Substitutions in a minibinder against a Gemmatimonadales HIT domain-containing protein

The target is a HIT domain-containing protein from a Gemmatimonadales bacterium.

Target sequence: MNCPICDEVEGRVTAPGGPIYDDGLWLVSHHTGRYTDPGELLVKARRHVESIADLNGAEASSLGPVLRAAVAAVARTVRPERVYVASFGERVRHIHFYVLPRTAALPAGHVLSDVYKRGRTLLRGWGLAANPTAQARAEAARRIGEDEAWKRLTT

Starting binder sequence: QELSFDELLDLAEKEAKEFFQEVEKEIDDGDDDDDDDKFEDAFKSKFTSLLSDPNVSSKEIKSALAAISFLLLMLRQ

A model of the two together, with the target as the first chain:
């Protein structure tokens, strides 16, 4: 199978810090990219579905609460200016939502740009900008997963 | 009229997009995250090839310079 999200759902790939939240419908984990900031999350449908219109009733009804919990946990852990939520699916069609902290140092909107992401890759890869460690990403994932917001979903 | 840093960054990002898209064509159709090393290598290769090409068009030079300008503006952040 050529879907990286299916690979993660099936346990072939592990995100930094492991799963943050998993209710059998939605898997929440840290972004696996080597040049991401600590606290950049993906909320992924466990079932391979390629349109929000194709979510079943349980998936659709639980999405809002899961996103709300993810945003709250990121906000409390990272303390950003804003938390962005976006879904694109141009390359990886499997339904997923980015949950991205935007700190005061970044202009509004840029963290969502492919051009910005690639520029960050080049600068950090070349050693011209500091790159957080894999352990920093894993620690952020663990702290986000300890947030009380997730417990409200299971009750 | 003088542009703010944020306005300059927005313009540079817009102008750099074509060059980054050309670089993307030189890597396989992977996901966004697992191809960072491939993107870095492809960017270097594309830029080096452009510098070595006696037939490079002004359009190609402009887009490559826009990409560098965008990176420099990002670095100032």
């Amino acid at each position: 199978m050529n879907c990286p999200i299916c690979d993660e759902v099936e346990g072939r790939v592990t995100a930094p810090g492991g799963p943050i939240y998993d209710d059998g419908l939605w898997l929440v984990s840290h972004h696996t990219g080597r040049y991401t900031d600590p606290g950049e999350l993906l909320v992924k449908a466990r079932r391979h579905v390629e349109s929000i219109a194709d979510l079943n009733g349980a998936e659709a009804s639980s999405l809002g609460p899961v996103l709300r919990a993810a945003v709250a946990a990121v906000a409390r852990t990272v303390r950003p200016e804003r938390v962005y939520v976006a879904s694109f699916g141009e390359r990886v069609r499997h339904i997923h939502f980015y949950v991205l902290p935007r700190t005061a140092a970044l202009p509004a909107g840029h963290v969502l740009s492919d051009v910005y992401k690639r520029g960050r890759t080049l600068l950090r890869g070349w050693g011209l900008a500091a790159n957080p460690t894999a352990q920093a990403r894993a620690e952020a994932a663990r702290r986000i997963g300890e947030d009380e917001a997730w417990k409200r979903l299971t009750t | 009229q003088e542009l703010s840093f944020d306005e300059l960054l927005d313009l540079a990002e817009k102008e750099a997009k074509e060059f980054f898209q050309e670089v993307e064509k030189e890597i396989d159709d992977g996901d966004d995250d697992d191809d960072d090393d491939k993107f870095e290598d492809a960017f270097k290769s594309k830029f080096t090839s452009l510098l070595s090409d006696p037939n490079v068009s002004s359009k190609e030079i402009k887009s490559a310079l826009a990409a560098i300008s965008f990176l420099l503006l990002m670095l100032r952040q």

All structures and all effects on binding described here come from computational prediction, not measurement.

The first trial introduces Glu13Ala+Leu71Met into the starting binder, which serves as the initial template. The pair is predicted to hurt binding severely, and no reliable complex is obtained. In the template, Glu13 on the binder's first helix hydrogen-bonds to target His110 and Ser113 and rests against Val115. Leu71, on the third helix, packs against target Gly119, Leu122, Leu123 and Trp126. Alanine cannot make those hydrogen bonds, and methionine replaces a branched side chain with a more flexible one, so either change could be responsible.

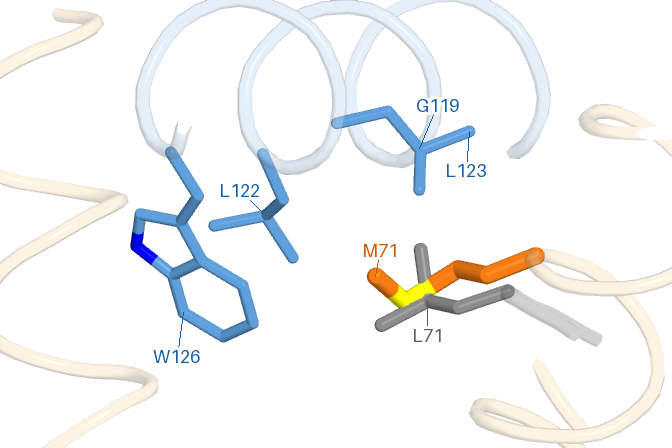
Leu71Met beside target Gly119, Leu122, Leu123 and Trp126, with the old side chain in gray, the new one in orange and target residues in blue. In every panel, a dashed line is a polar contact in that particular model; a bond that most other predictions lack is treated as absent in the text.

For binding to the target, Phe43Leu is predicted to be strongly detrimental. Phe43 lies on the binder's second helix, against target Leu122 and Trp126, and without it the model cannot place the binder with confidence. Leucine is still hydrophobic, which suggests that this patch needs the size or flat face of the aromatic ring.

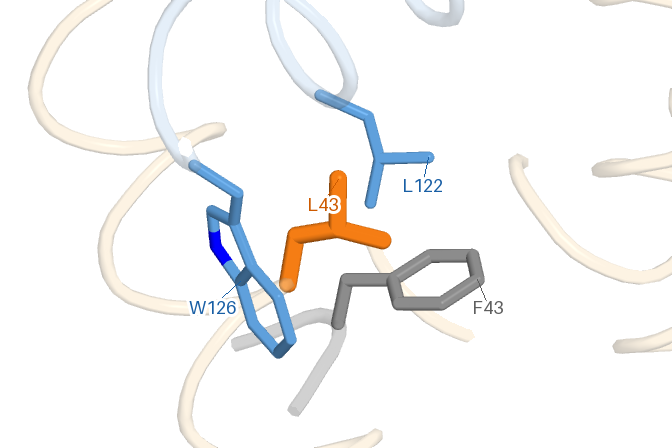
Phe43Leu with target Leu122 and Trp126.

With Phe43Val, the binder is expected to bind the target far less avidly. The binding mode is again uncertain. Valine has even less reach toward target Leu122 and Trp126 than leucine and is less suited to a helix. Both results at this position point to a need for the ring, and the template keeps Phe43.

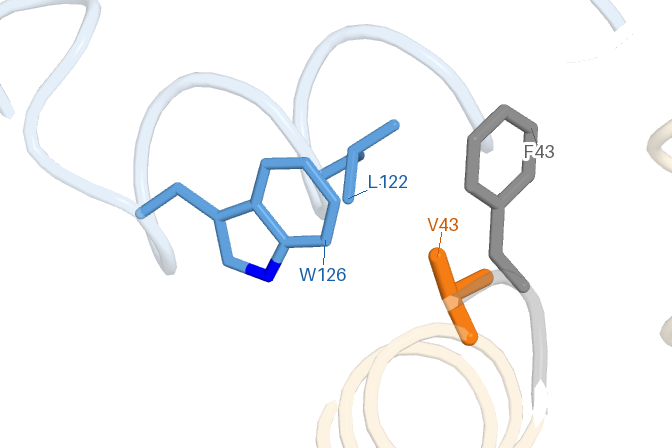
Phe43Val with target Leu122 and Trp126.

The next trial concerns Ala16Glu, which is predicted to weaken binding greatly. Ala16, on the binder's first helix, only grazes target Val115, yet the variant yields no dependable complex. So light a contact does not by itself explain the result. Possibly a longer, charged side chain cannot be accommodated beside the nonpolar valine, or it disturbs the binder's own packing.

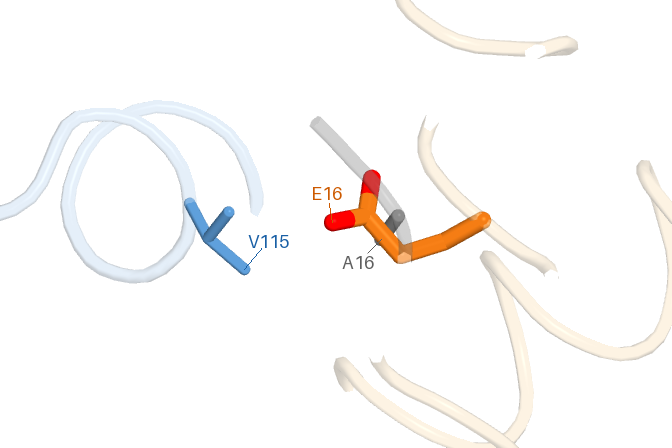
Ala16Glu with target Val115.

In terms of predicted binding, Phe20Trp+Glu24Trp is highly detrimental. In the template, these first-helix residues do different jobs: Phe20 packs against target Val115 and Arg118, while Glu24 forms salt bridges with target Arg91 and Arg118. The variant has no well-defined placement on the target. Tryptophan may be too bulky at position 20 and cannot pair with the arginines by charge at position 24, but the trial does not separate these effects.

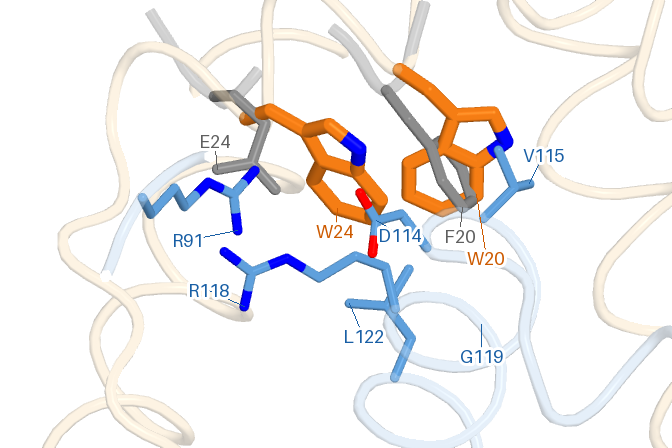
Phe20Trp+Glu24Trp, with the variant laid onto the template's pose, near target Arg91, Asp114, Val115, Arg118, Gly119 and Leu122.

With Asp10Ser+Leu50Ser, the modelled binder may well bind much less avidly, and no convincing complex emerges. Binder Asp10 hydrogen-bonds to target His110, a contact that the shorter, uncharged serine might not sustain. Leu50, on the binder's second helix, has no persistent contact with the target, but a polar replacement could loosen the helical bundle. Either explanation remains open.

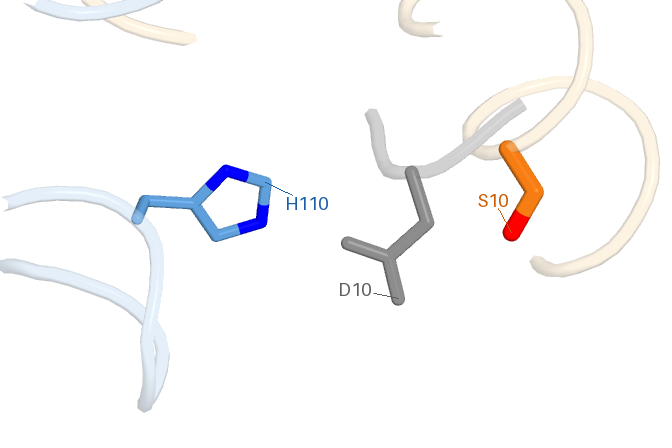
Asp10Ser, with the variant laid onto the template's pose, near target His110.

Turning to Glu40Val+Phe43Leu, the prediction is that it hurts binding badly. Glu40, on the binder's second helix, lies against target Leu122, Gly125 and Trp126 and hydrogen-bonds to the tryptophan, next to the patch covered by Phe43. The variant cannot be positioned reliably. Because Phe43Leu alone has the same effect, the trial says little about valine at position 40.

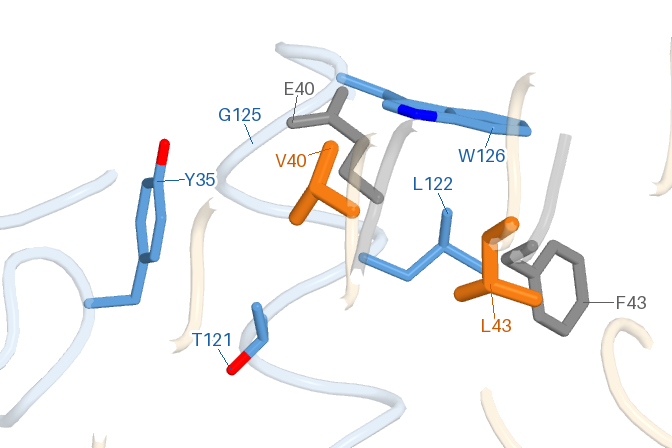
Glu40Val+Phe43Leu with target Tyr35, Thr121, Leu122, Gly125 and Trp126.

For binding to the target, Glu40Ile is computed to be strongly beneficial. Isoleucine gives up the hydrogen bond to target Trp126 and the contact with Gly125, but it still packs against Leu122 and Trp126 and now also meets Tyr35 and Thr121. This surface is largely nonpolar, so a branched hydrocarbon probably covers it without the cost of partly burying a charge. The gain comes despite the loss of a salt bridge between binder Asp35 and target Arg118. The variant becomes the template.

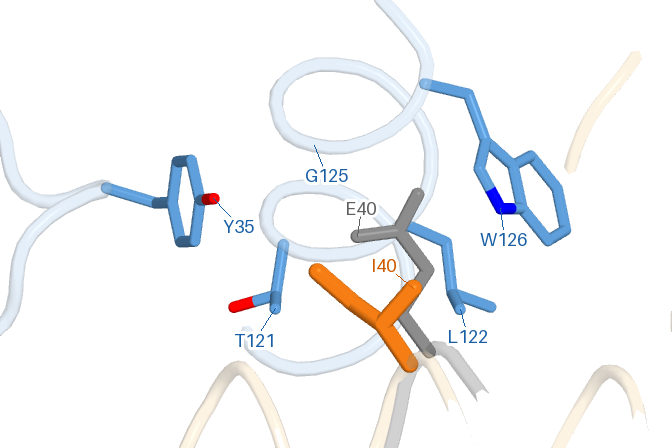
Glu40Ile with target Tyr35, Thr121, Leu122, Gly125 and Trp126.

With Phe39Trp, the binder is expected to bind about as well as before. Phe39, on the second helix, packs against target Arg118 and Leu122. Tryptophan preserves this packing, extends it to Thr121 and hydrogen-bonds to the backbone of Arg118. However, binder Asp36 loses its salt bridge to Arg118, and binder Glu24 comes close to the like-charged target Asp114. The gains and losses appear to cancel, and Phe39 stays in the template.

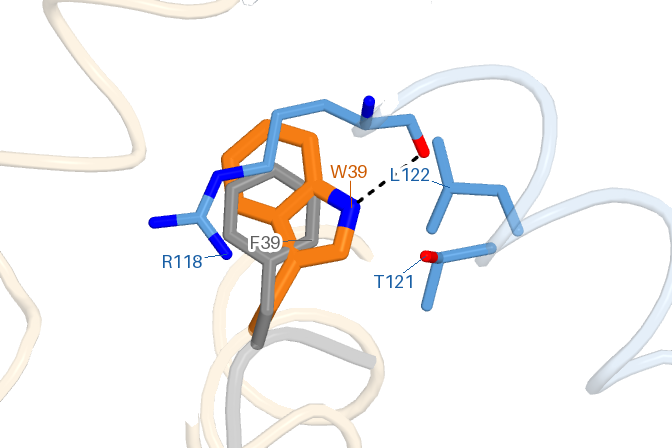
Phe39Trp with target Arg118, Thr121 and Leu122.

The following trial examines Glu24Arg+Asp32Leu. It is predicted to hurt binding considerably. Arginine at binder position 24 rests against target Arg91, but the former salt bridges give way to a positive charge near both Arg91 and Arg118. The bridge from binder Asp36 to Arg118 also disappears. In the loop between the binder's first two helices, Asp32 has no lasting target contact, whereas Leu32 reaches target Ile5 and Val92. Charge repulsion is the likelier cause of the decline, although neither substitution is tested alone.

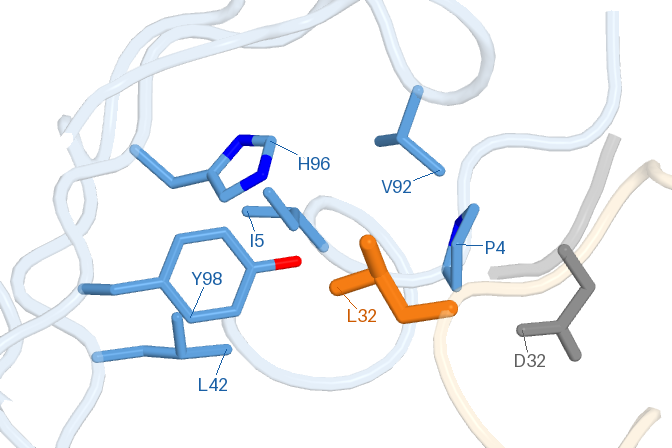
Asp32Leu with target Pro4, Ile5, Leu42, Val92, His96 and Tyr98.

For predicted binding, Asp6Ser+Asp33Trp is beneficial. Position 6, on the binder's first helix, touches target Pro107 as either aspartate or serine. In the loop, Asp33 packs and pairs with target Arg91, whereas Trp33 settles among target Pro4, Ile5, Leu42, Val92 and His96 and hydrogen-bonds to Thr32. A large ring with a hydrogen-bond donor suits such a mostly hydrophobic pocket. Binder Asp35 also gains salt bridges to Arg91 and Arg118, which may compensate for the missing acid. The contacts suggest that tryptophan is the main contributor, but this is not isolated, and both substitutions enter the template.

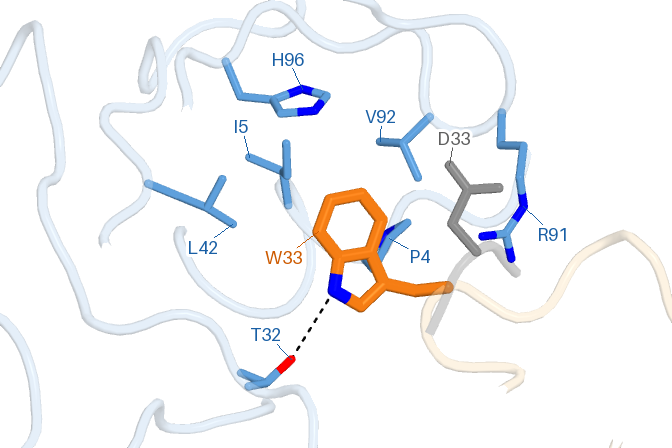
Asp33Trp, with the old binder laid onto the new pose, near target Pro4, Ile5, Thr32, Leu42, Arg91, Val92 and His96.

With Gly30Ala+Met74Lys, the binder is predicted to bind less avidly. Met74, on the third helix, packs against target Tyr116, Gly119, Arg120 and Leu123, while Lys74 holds no stable contact. A positive charge is plausibly unwelcome on this partly nonpolar surface next to an arginine. Binder Leu75 gains a contact with target Gly119, and binder Arg76 reaches Leu123 and the backbone of Leu128. On the first helix, however, Leu9 leaves target Pro107 and His110, and Asp10 loses its hydrogen bond to His110. In the loop, Ala30 merely brushes target Arg91, which Gly30 does not consistently touch. The template is retained.

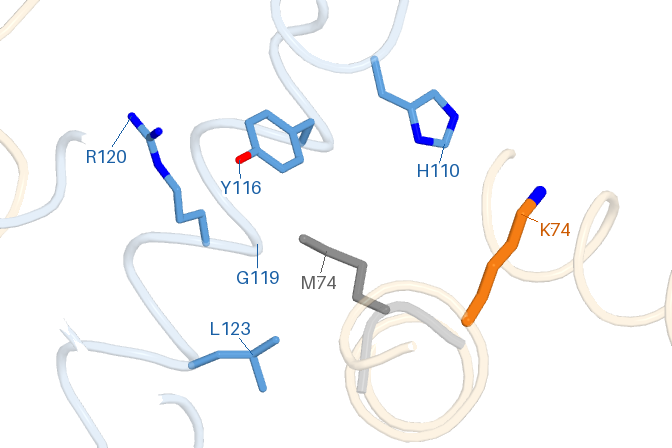
Met74Lys with target His110, Tyr116, Gly119, Arg120 and Leu123.

Next comes Asp36Met, which is predicted to hurt binding markedly and leaves the arrangement of the complex unresolved. Asp36, near the start of the binder's second helix, forms a salt bridge with target Arg118, hydrogen-bonds to Thr121 and packs against Tyr35 and Thr121. Methionine could supply packing but cannot replace the carboxylate's polar interactions. The site therefore seems to favor a short acid, even though it adjoins the surface that prefers isoleucine at position 40.

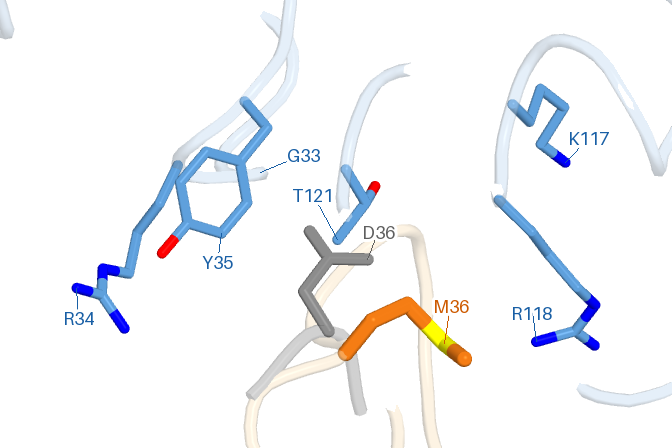
Asp36Met with target Gly33, Arg34, Tyr35, Lys117, Arg118 and Thr121.

For binding to the target, Gly30Ala alone is computed to be neutral. Unlike the glycine, Ala30 makes a backbone hydrogen bond to target Arg91, while binder Asp37 loses a hydrogen bond to target Tyr35. This roughly even exchange is not carried forward. It does suggest that Met74Lys accounts for the decline in the earlier pair.

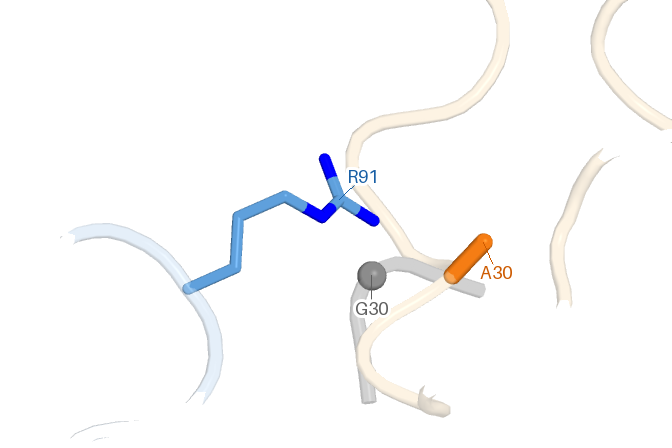
Gly30Ala with target Arg91.

With Ser69Thr, the binder is expected to bind much as before. Neither residue at this third-helix position makes sustained contact with the target, so the added methyl group presumably has little to act on. The template keeps serine.

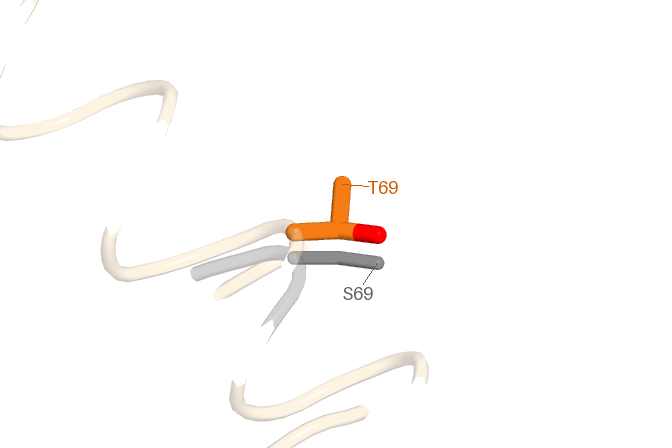
Ser69Thr, with no target residue close enough to be drawn.

The next trial tests Phe20Tyr+Asp35Gln. It is predicted to hurt binding severely, with no trustworthy complex formed. In the current template, binder Phe20 packs against target Val115, Arg118, Gly119 and Leu122, and binder Asp35 forms salt bridges with Arg91 and Arg118. Tyrosine may push a hydroxyl group into a close-packed, largely nonpolar site, and glutamine removes the loop residue's charge. Their separate contributions are unknown.

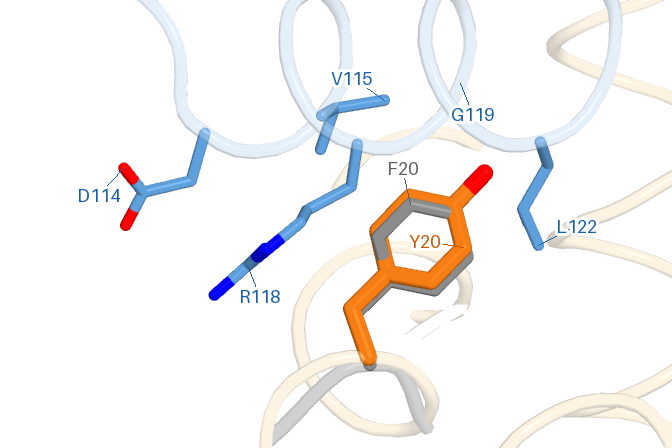
Phe20Tyr with target Asp114, Val115, Arg118, Gly119 and Leu122.

The best design overall carries Asp6Ser+Asp33Trp+Glu40Ile. It is predicted to bind far better than the starting binder, and its interface is modelled with confidence.

Final binder sequence: QELSFSELLDLAEKEAKEFFQEVEKEIDDGDDWDDDDKFIDAFKSKFTSLLSDPNVSSKEIKSALAAISFLLLMLRQ

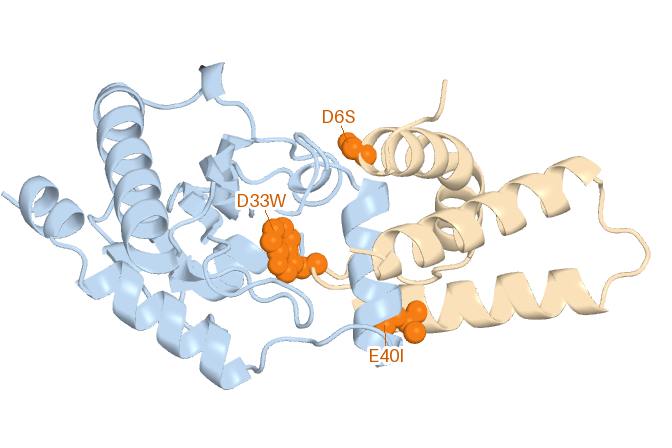
The whole final complex, with the target in pale blue, the binder in pale orange and the side chains that differ from the start as orange spheres.

The predictions favor a binder that covers the target's helical surface from Val115 to Trp126 with hydrophobic side chains. Binder Phe20, Phe39, Ile40, Phe43, Phe70, Leu71, Met74 and Leu75 provide this cover. The clearest preferences are for isoleucine over glutamate at position 40 and phenylalanine over smaller aliphatic residues at 43, while position 39 accepts either phenylalanine or tryptophan. The favored design also places Trp33 from its loop into the pocket around target Ile5, Leu42 and Val92.

Around this core, the predictions favor acidic residues facing the target's arginines: Asp36 and Glu24 toward Arg118, Asp35 toward Arg91 and Arg118, and Asp37 toward Arg34. Binder Asp10 and Glu13 add hydrogen bonds at target His110. Of these polar positions, only Asp36 is tested alone. The changes to avoid are a smaller side chain at 43, glutamate at 16, methionine in place of the acid at 36 and, on the evidence of paired substitutions, a positive charge at 24 or 74 and possibly a larger or more polar ring at 20.